Minibinder mutations against the SpoVG-like protein of Candidatus Deianiraea vastatrix

Target sequence: MNDYVTEINIEIVKPQNGLIGFANIVIEGNIYLFGIAIYKKLNAEGYRLLYPKKNGFSLFHPINKETSIAIEEAIFSKLKSVINKSCEGYDRYNSDNNSSL

Starting binder: DEELIEFFNEQFGGIQAGRLKELFKEFLKKLKKAKSPKEIAKLVKKYTKLMYEAAEEINEKIGYYIISDDEVEILIDRALYYFLN

Predicted complex (target, then binder):
């Protein structure tokens, strides 16, 4: 977990056209960013981020590659943790029921 | 291919992405005619590189990294999902 991205929440959804979930993050403990889409790569291991758009314009987006990579690393590290816990089948009686990828 | 162009416009329609859009259209035309997995793989490799270069030109002109490598790759994968499923 890098100091730039200070909080990460992952929401897994039913897979559709590569989309598998969304990330919400806090930047430097001060800025909440909602709705980053997480895509699974089609023919390789790994994931990609799609930043939210409205009418063809970014609602927010990293403005340099270094920042983009830092956000990706944080989100994908958290995503792998969330996926691994779901695969372990830790609690069948979780009130949120079936977490699936 | 109208659905895939609408997806492109939803992502980039507010910026001047003309060459990137033309490359994506060209990729879609060739992908539609592709007959083998080997031909598809060559098209993906070729157009990923060309589309990265077009995105870099746009980012340099705007002055920000507004089109990421991931967003280029998502266009490619979305086309593959559409034609292969």
């Amino acid at each position: 977990m890098n100091d730039y991205v200070t909080e990460i929440n992952i929401e897994i959804v039913k897979p559709q056209n590569g989309l598998i979930g969304f990330a919400n993050i806090v930047i430097e403990g001060n800025i909440y960013l909602f709705g980053i889409a997480i895509y699974k790569k089609l023919n390789a291991e790994g994931y990609r981020l799609l930043y939210p758009k409205k009418n063809g314009f970014s609602l927010f987006h990293p403005i340099n590659k270094e920042t983009s990579i830092a956000i990706e690393e944080a989100i994908f590290s958290k995503l792998k943790s969330v996926i691994n816990k779901s695969c372990e089948g830790y609690d069948r009686y979780n009130s949120d029921n079936n977490s699936s990828l | 291919d109208e659905e895939l162009i609408e997806f492109f416009n939803e992502q980039f329609g507010g910026i001047q992405a003309g060459r990137l859009k033309e490359l994506f259209k060209e990729f879609l035309k060739k992908l539609k005619k592709a007959k083998s997995p080997k031909e598809i793989a060559k098209l993906v490799k070729k157009y990923t590189k060309l589309m990265y270069e077009a995105a870099e030109e746009i980012n340099e002109k705007i002055g920000y990294y507004i089109i990421s490598d991931d967003e280029v790759e998502i266009l490619i994968d979305r086309a593959l999902y559409y034609f292969l499923n």

All structures and effects on binding here are computed predictions, and none has experimental confirmation.

Looking at Glu71Ile, in the binder's fourth helix, the predicted binding verdict is unfavorable. The glutamate lies against target Leu50 and forms a salt bridge with target Lys53, which isoleucine cannot do. The mutant has no reliable pose, so lost charge pairing is only a possible cause. The starting design remains the running best.

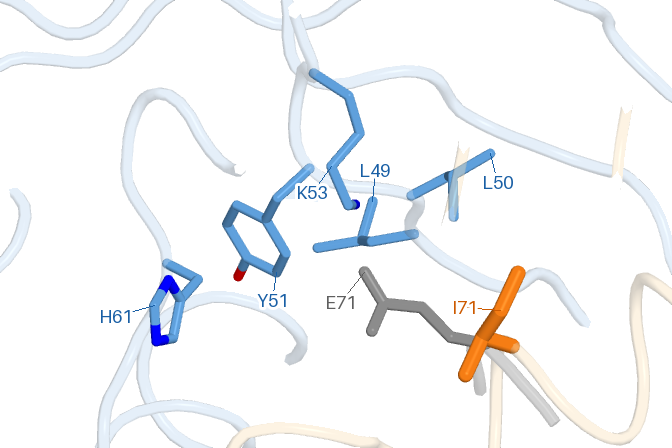
Glu71Ile near target Leu50, Tyr51 and Lys53, with the old side chain gray, the new one orange and target residues blue. Dashes in these pictures mark polar contacts in a single prediction; the text goes by what most predictions agree on, which may be fewer bonds.

Next comes Glu10Trp, in the binder's first helix, and predicted binding worsens sharply. Glu10 makes a backbone-to-backbone hydrogen bond with target Gly56. Tryptophan could in principle keep that bond, but its bulk may hinder the close approach. The mutant cannot be placed with confidence and is dropped.

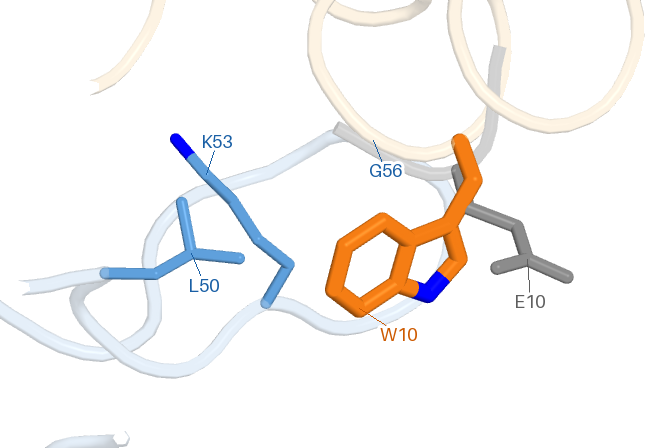
Glu10Trp with target Leu50, Lys53 and Gly56.

The predicted binding call for Ser68Thr with Tyr81Ala is a large gain. In the loop before the binder's fourth helix, Ser68 has no stable contact, whereas threonine, a methyl group larger, rests on target Tyr51. In the helix, Tyr81 touches target Asn17, Gly18 and Leu42, and alanine keeps only Leu42. Binder Phe7, Tyr64 and Ile66 also pick up contacts, suggesting a better overall seating. This mutant alone cannot divide the credit, and both mutations enter the running best.

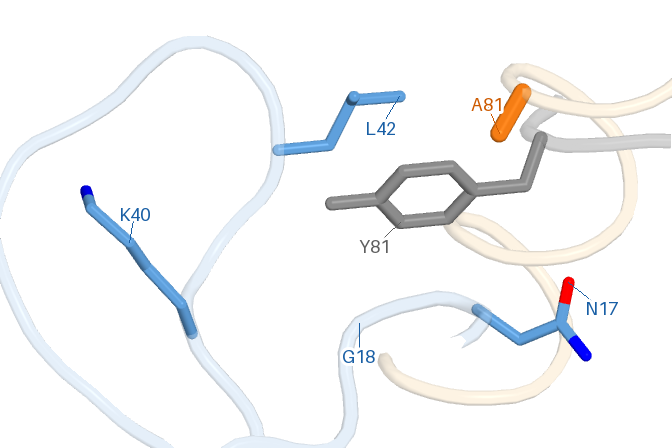
Tyr81Ala with target Asn17, Gly18 and Leu42.

For Phe12Gln, in the binder's first helix, the computed verdict is unfavorable. Both side chains only graze target Lys53 and Gly56. Polar contacts appear elsewhere, but some packing goes, including binder Phe7 on target Leu50. The ring may help position the helix, and Phe12 stays.

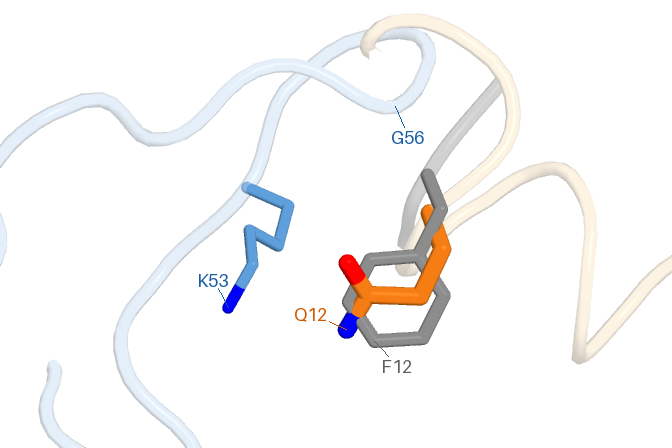
Phe12Gln beside target Lys53 and Gly56.

With Glu71Asp, modelled binding worsens greatly. In the running best, binder Glu71 lies on target Leu50, hydrogen bonds to the Tyr51 backbone and pairs with Lys53. Aspartate, one methylene shorter, keeps only the salt bridge, and binder Thr68 comes off target Tyr51. Charge alone seems insufficient without reach, so the glutamate is retained.

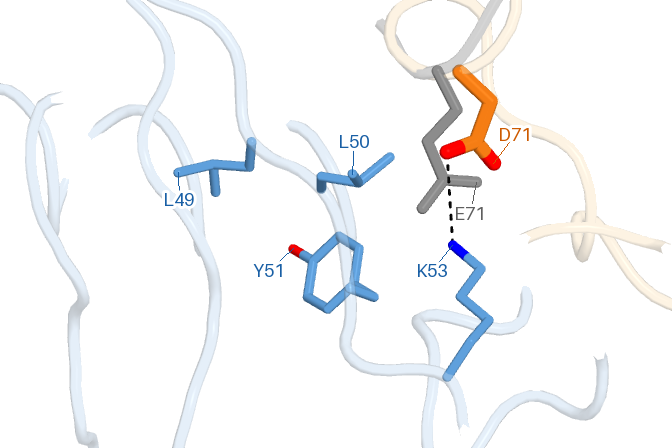
Glu71Asp with target Leu50, Tyr51 and Lys53.

The computed call for Ile66Leu, in the binder loop, is a gain in binding. Isoleucine touches target Ser58 and His61, and leucine only His61. However, binder Tyr65 gains a backbone hydrogen bond to His61 while giving up packing on target Ile63, and binder Thr68 reaches target Pro62. Moving the side-chain branch away from the backbone may let the loop settle better. Leu66 joins the running best.

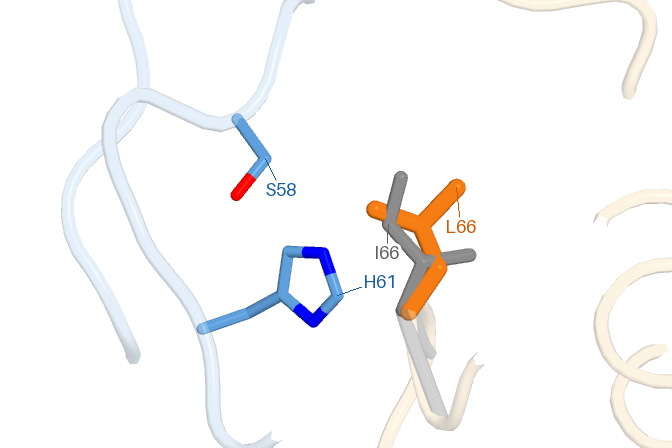
Ile66Leu with target Ser58 and His61.

Looking at Asn9Asp with Glu71Asp, the predicted verdict is strongly unfavorable. Binder position 9, in the first helix, only brushes target Gly56 with either residue. Asp71 again keeps the salt bridge to target Lys53 but loses Leu50 and Tyr51, and binder Thr68 leaves target Tyr51 and Pro62. The earlier single mutant suggests Asp71 is enough to explain this. Neither mutation is kept.

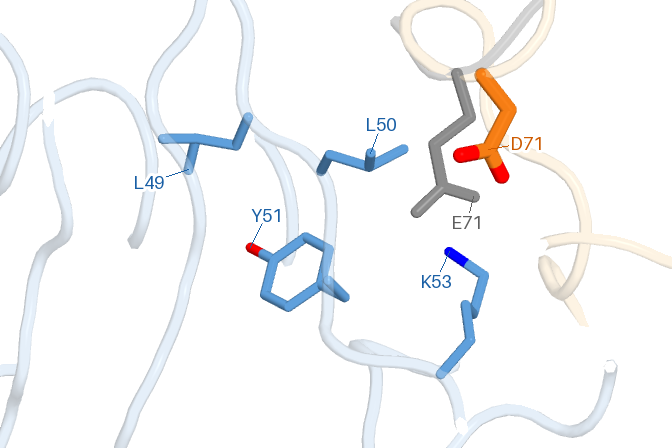
Glu71Asp with target Leu49, Leu50, Tyr51 and Lys53.

The reversion Ala81Tyr follows, and binding is predicted to worsen substantially. The ring adds target Asn17 to the existing Leu42 contact, but the distant binder Thr68 loses target Pro62. A bulky residue here may shift the whole binder. This supports a real contribution from alanine in the earlier double mutant, and Ala81 stays.

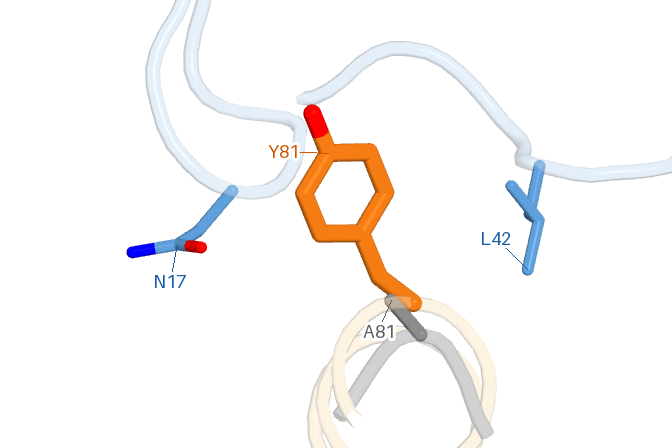
Ala81Tyr with target Asn17 and Leu42.

The modelled binding call for Glu71Ala with Leu80Ile, both in the binder's fourth helix, is a loss. Alanine scarcely reaches target Leu50 and cannot bond to Tyr51 or Lys53, and binder Thr68 again loses its packing. Position 80 sits on target Leu42 before and after. The contacts point toward position 71, though the mutations are not separated, and both are dropped.

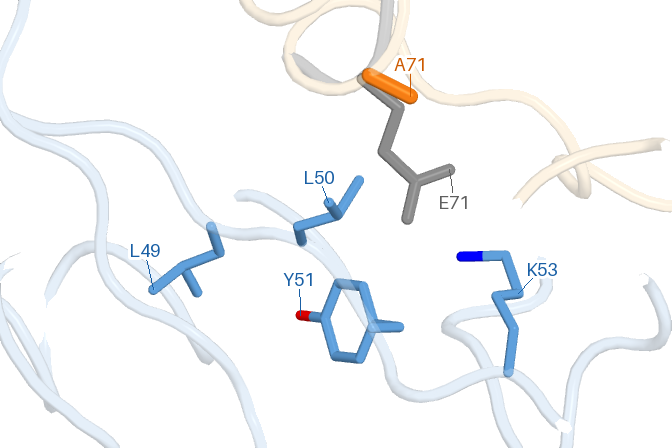
Glu71Ala with target Leu50, Tyr51 and Lys53.

For Thr68Val with Ala81Ile, the expected binding verdict is unfavorable. Valine swaps threonine's hydroxyl for a methyl and still rests on target Tyr51 and Pro62. Isoleucine adds target Asn17 to Leu42, as tyrosine does, while binder Gln11, Tyr64 and Tyr65 each lose a contact. Bulk at 81 is a plausible cause, but the missing hydroxyl could also matter. The running best is unchanged.

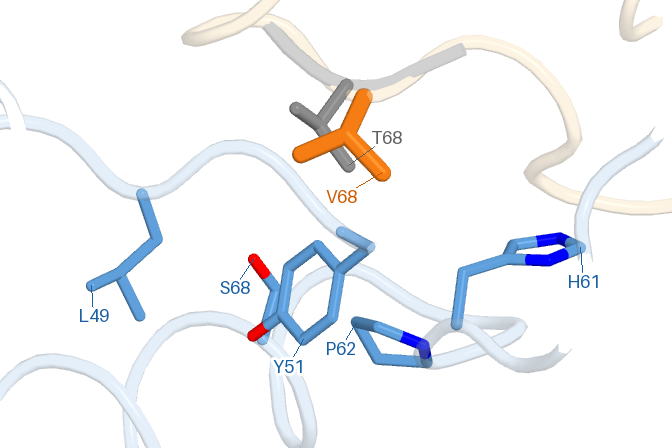
Thr68Val with target Tyr51, His61 and Pro62.

Under Glu73Leu, in the binder's fourth helix, predicted binding falls steeply. Glutamate both lies along target Arg48 and pairs with its charge, while leucine keeps only the packing. Binder Asp70 gains a salt bridge to Arg48, apparently without compensating. The arginine seems to need an acidic partner at 73, and Glu73 stays.

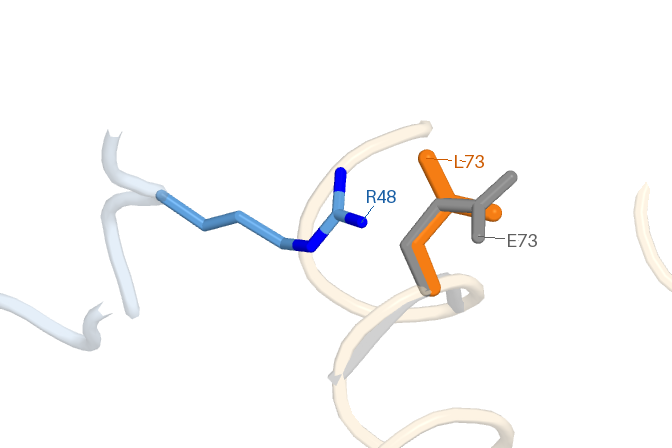
Glu73Leu beside target Arg48.

The computed call for Phe12Gln, now on the running best containing Leu66, is a large loss. Its own contacts with target Lys53 and Gly56 remain marginal. Yet binder Phe7 leaves target Leu50, Glu10 loses its backbone bond to Gly56, and Gln11 stops packing on Lys53. These losses along the first helix again suggest a supporting role for Phe12, which is retained.

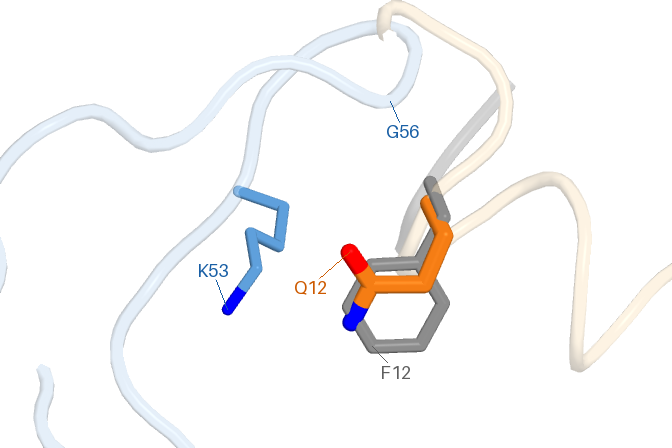
Phe12Gln with target Lys53 and Gly56.

Looking at Tyr64His, in the binder loop, the predicted binding verdict is favorable. Histidine preserves tyrosine's packing on target His61 and Ile63 and adds a hydrogen bond to His61, although binder Tyr65 loses its backbone bond to that residue. A compact ring with nitrogens for hydrogen bonding probably suits this polar neighbor. His64 is carried into the running best.

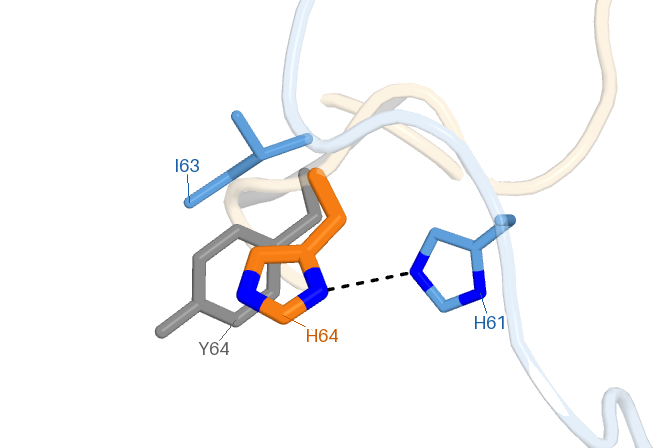
Tyr64His with target His61 and Ile63.

With Ile74Glu, in the binder's fourth helix, modelled binding worsens severely. Isoleucine nestles among target Tyr39, Arg48 and Leu50, and the mutant yields no trustworthy pose. Despite the nearby arginine, putting a charge on this largely nonpolar patch is likely costly. Ile74 stays.

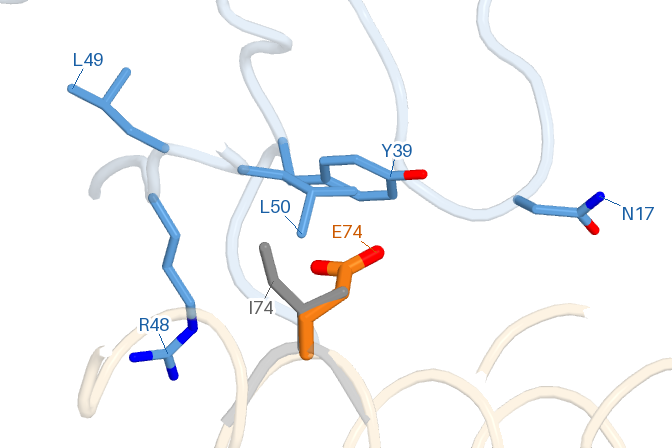
Ile74Glu laid onto the earlier design's pose, with target Tyr39, Arg48 and Leu50.

The predicted binding call for Asn9Leu with Tyr65Trp is a large loss. Binder position 9 still only skims target Gly56. In the loop, tryptophan keeps the backbone bond to target Ile63 and the packing on target Asn64, Lys65 and Ser68, but trades Pro62 for packing on Ile63. Binder Thr68 loses its contacts, and binder Asp69 loses its salt bridge to target Lys65. The larger ring may displace the loop, though it is not tested alone. Neither mutation is kept.

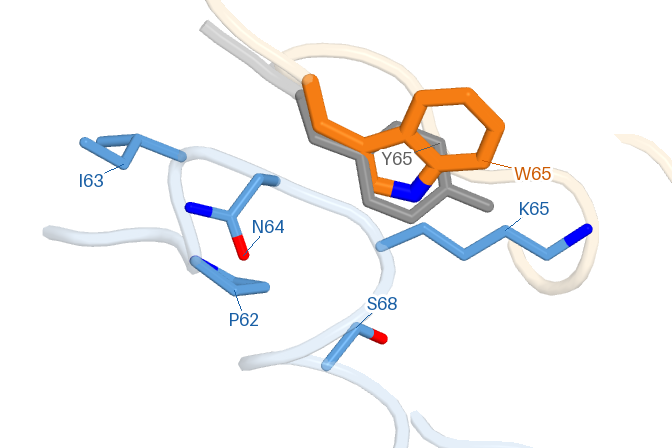
Tyr65Trp with target Pro62, Ile63, Asn64, Lys65 and Ser68.

For Asp70Gln with Glu71Thr, in the binder's fourth helix, the computed verdict is unfavorable. Gln70 keeps aspartate's contacts with target Arg48 and the Leu49 backbone, and replaces a like-charge approach to target Glu72 with a hydrogen bond. Thr71 stays on target Leu50 but loses the bonds to Tyr51 and Lys53. Those losses may outweigh any relief at 70, whose separate effect is unknown. Both mutations are dropped.

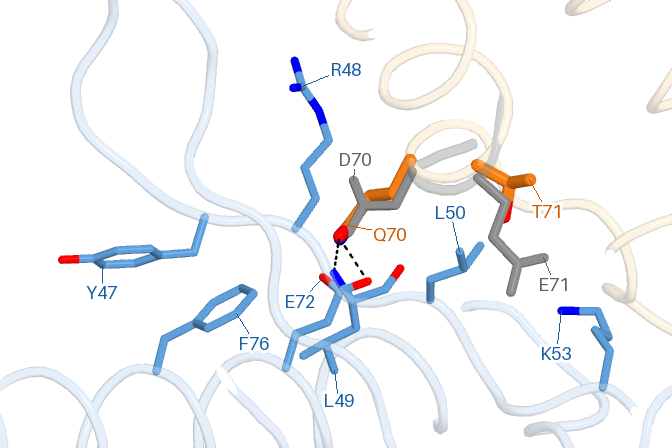
Asp70Gln and Glu71Thr with target Arg48, Leu49, Leu50, Lys53 and Glu72.

The best design overall carries Tyr64His, Ile66Leu, Ser68Thr and Tyr81Ala. It has a confidently modelled interface and is predicted to bind far better than the starting design.

Final binder: DEELIEFFNEQFGGIQAGRLKELFKEFLKKLKKAKSPKEIAKLVKKYTKLMYEAAEEINEKIGHYLITDDEVEILIDRALAYFLN

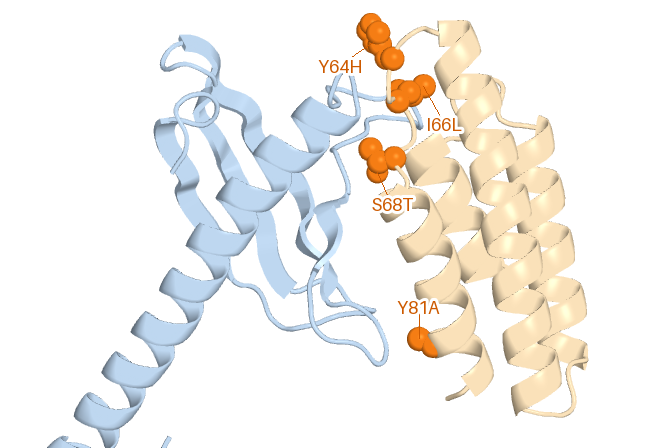
The final complex, with the target pale blue, the binder pale orange and side chains that differ from the start as orange spheres.

The predictions favor a fourth helix that places nonpolar Ile74 on target Tyr39, Arg48 and Leu50, with acidic residues around it. Binder Glu73 and Asp77 pair with target Arg48, and Asp69 with target Lys65. Binder position 71 does best as glutamate, which is long enough to engage target Leu50, Tyr51 and Lys53 together. Beside target Leu42, a small alanine is preferred at binder position 81.

In the binder loop, the predictions favor His64 and Leu66 against target His61, Tyr65 along the target segment from Pro62 to Ser68, and Thr68 on target Tyr51 and Pro62. In the first helix they favor keeping Phe12, along with Glu10 and its backbone bond to target Gly56. They weigh against shortening or neutralizing Glu71, removing the charge at 73, adding one at 74, and placing bulky rings at 10 or 81, or possibly tryptophan at 65.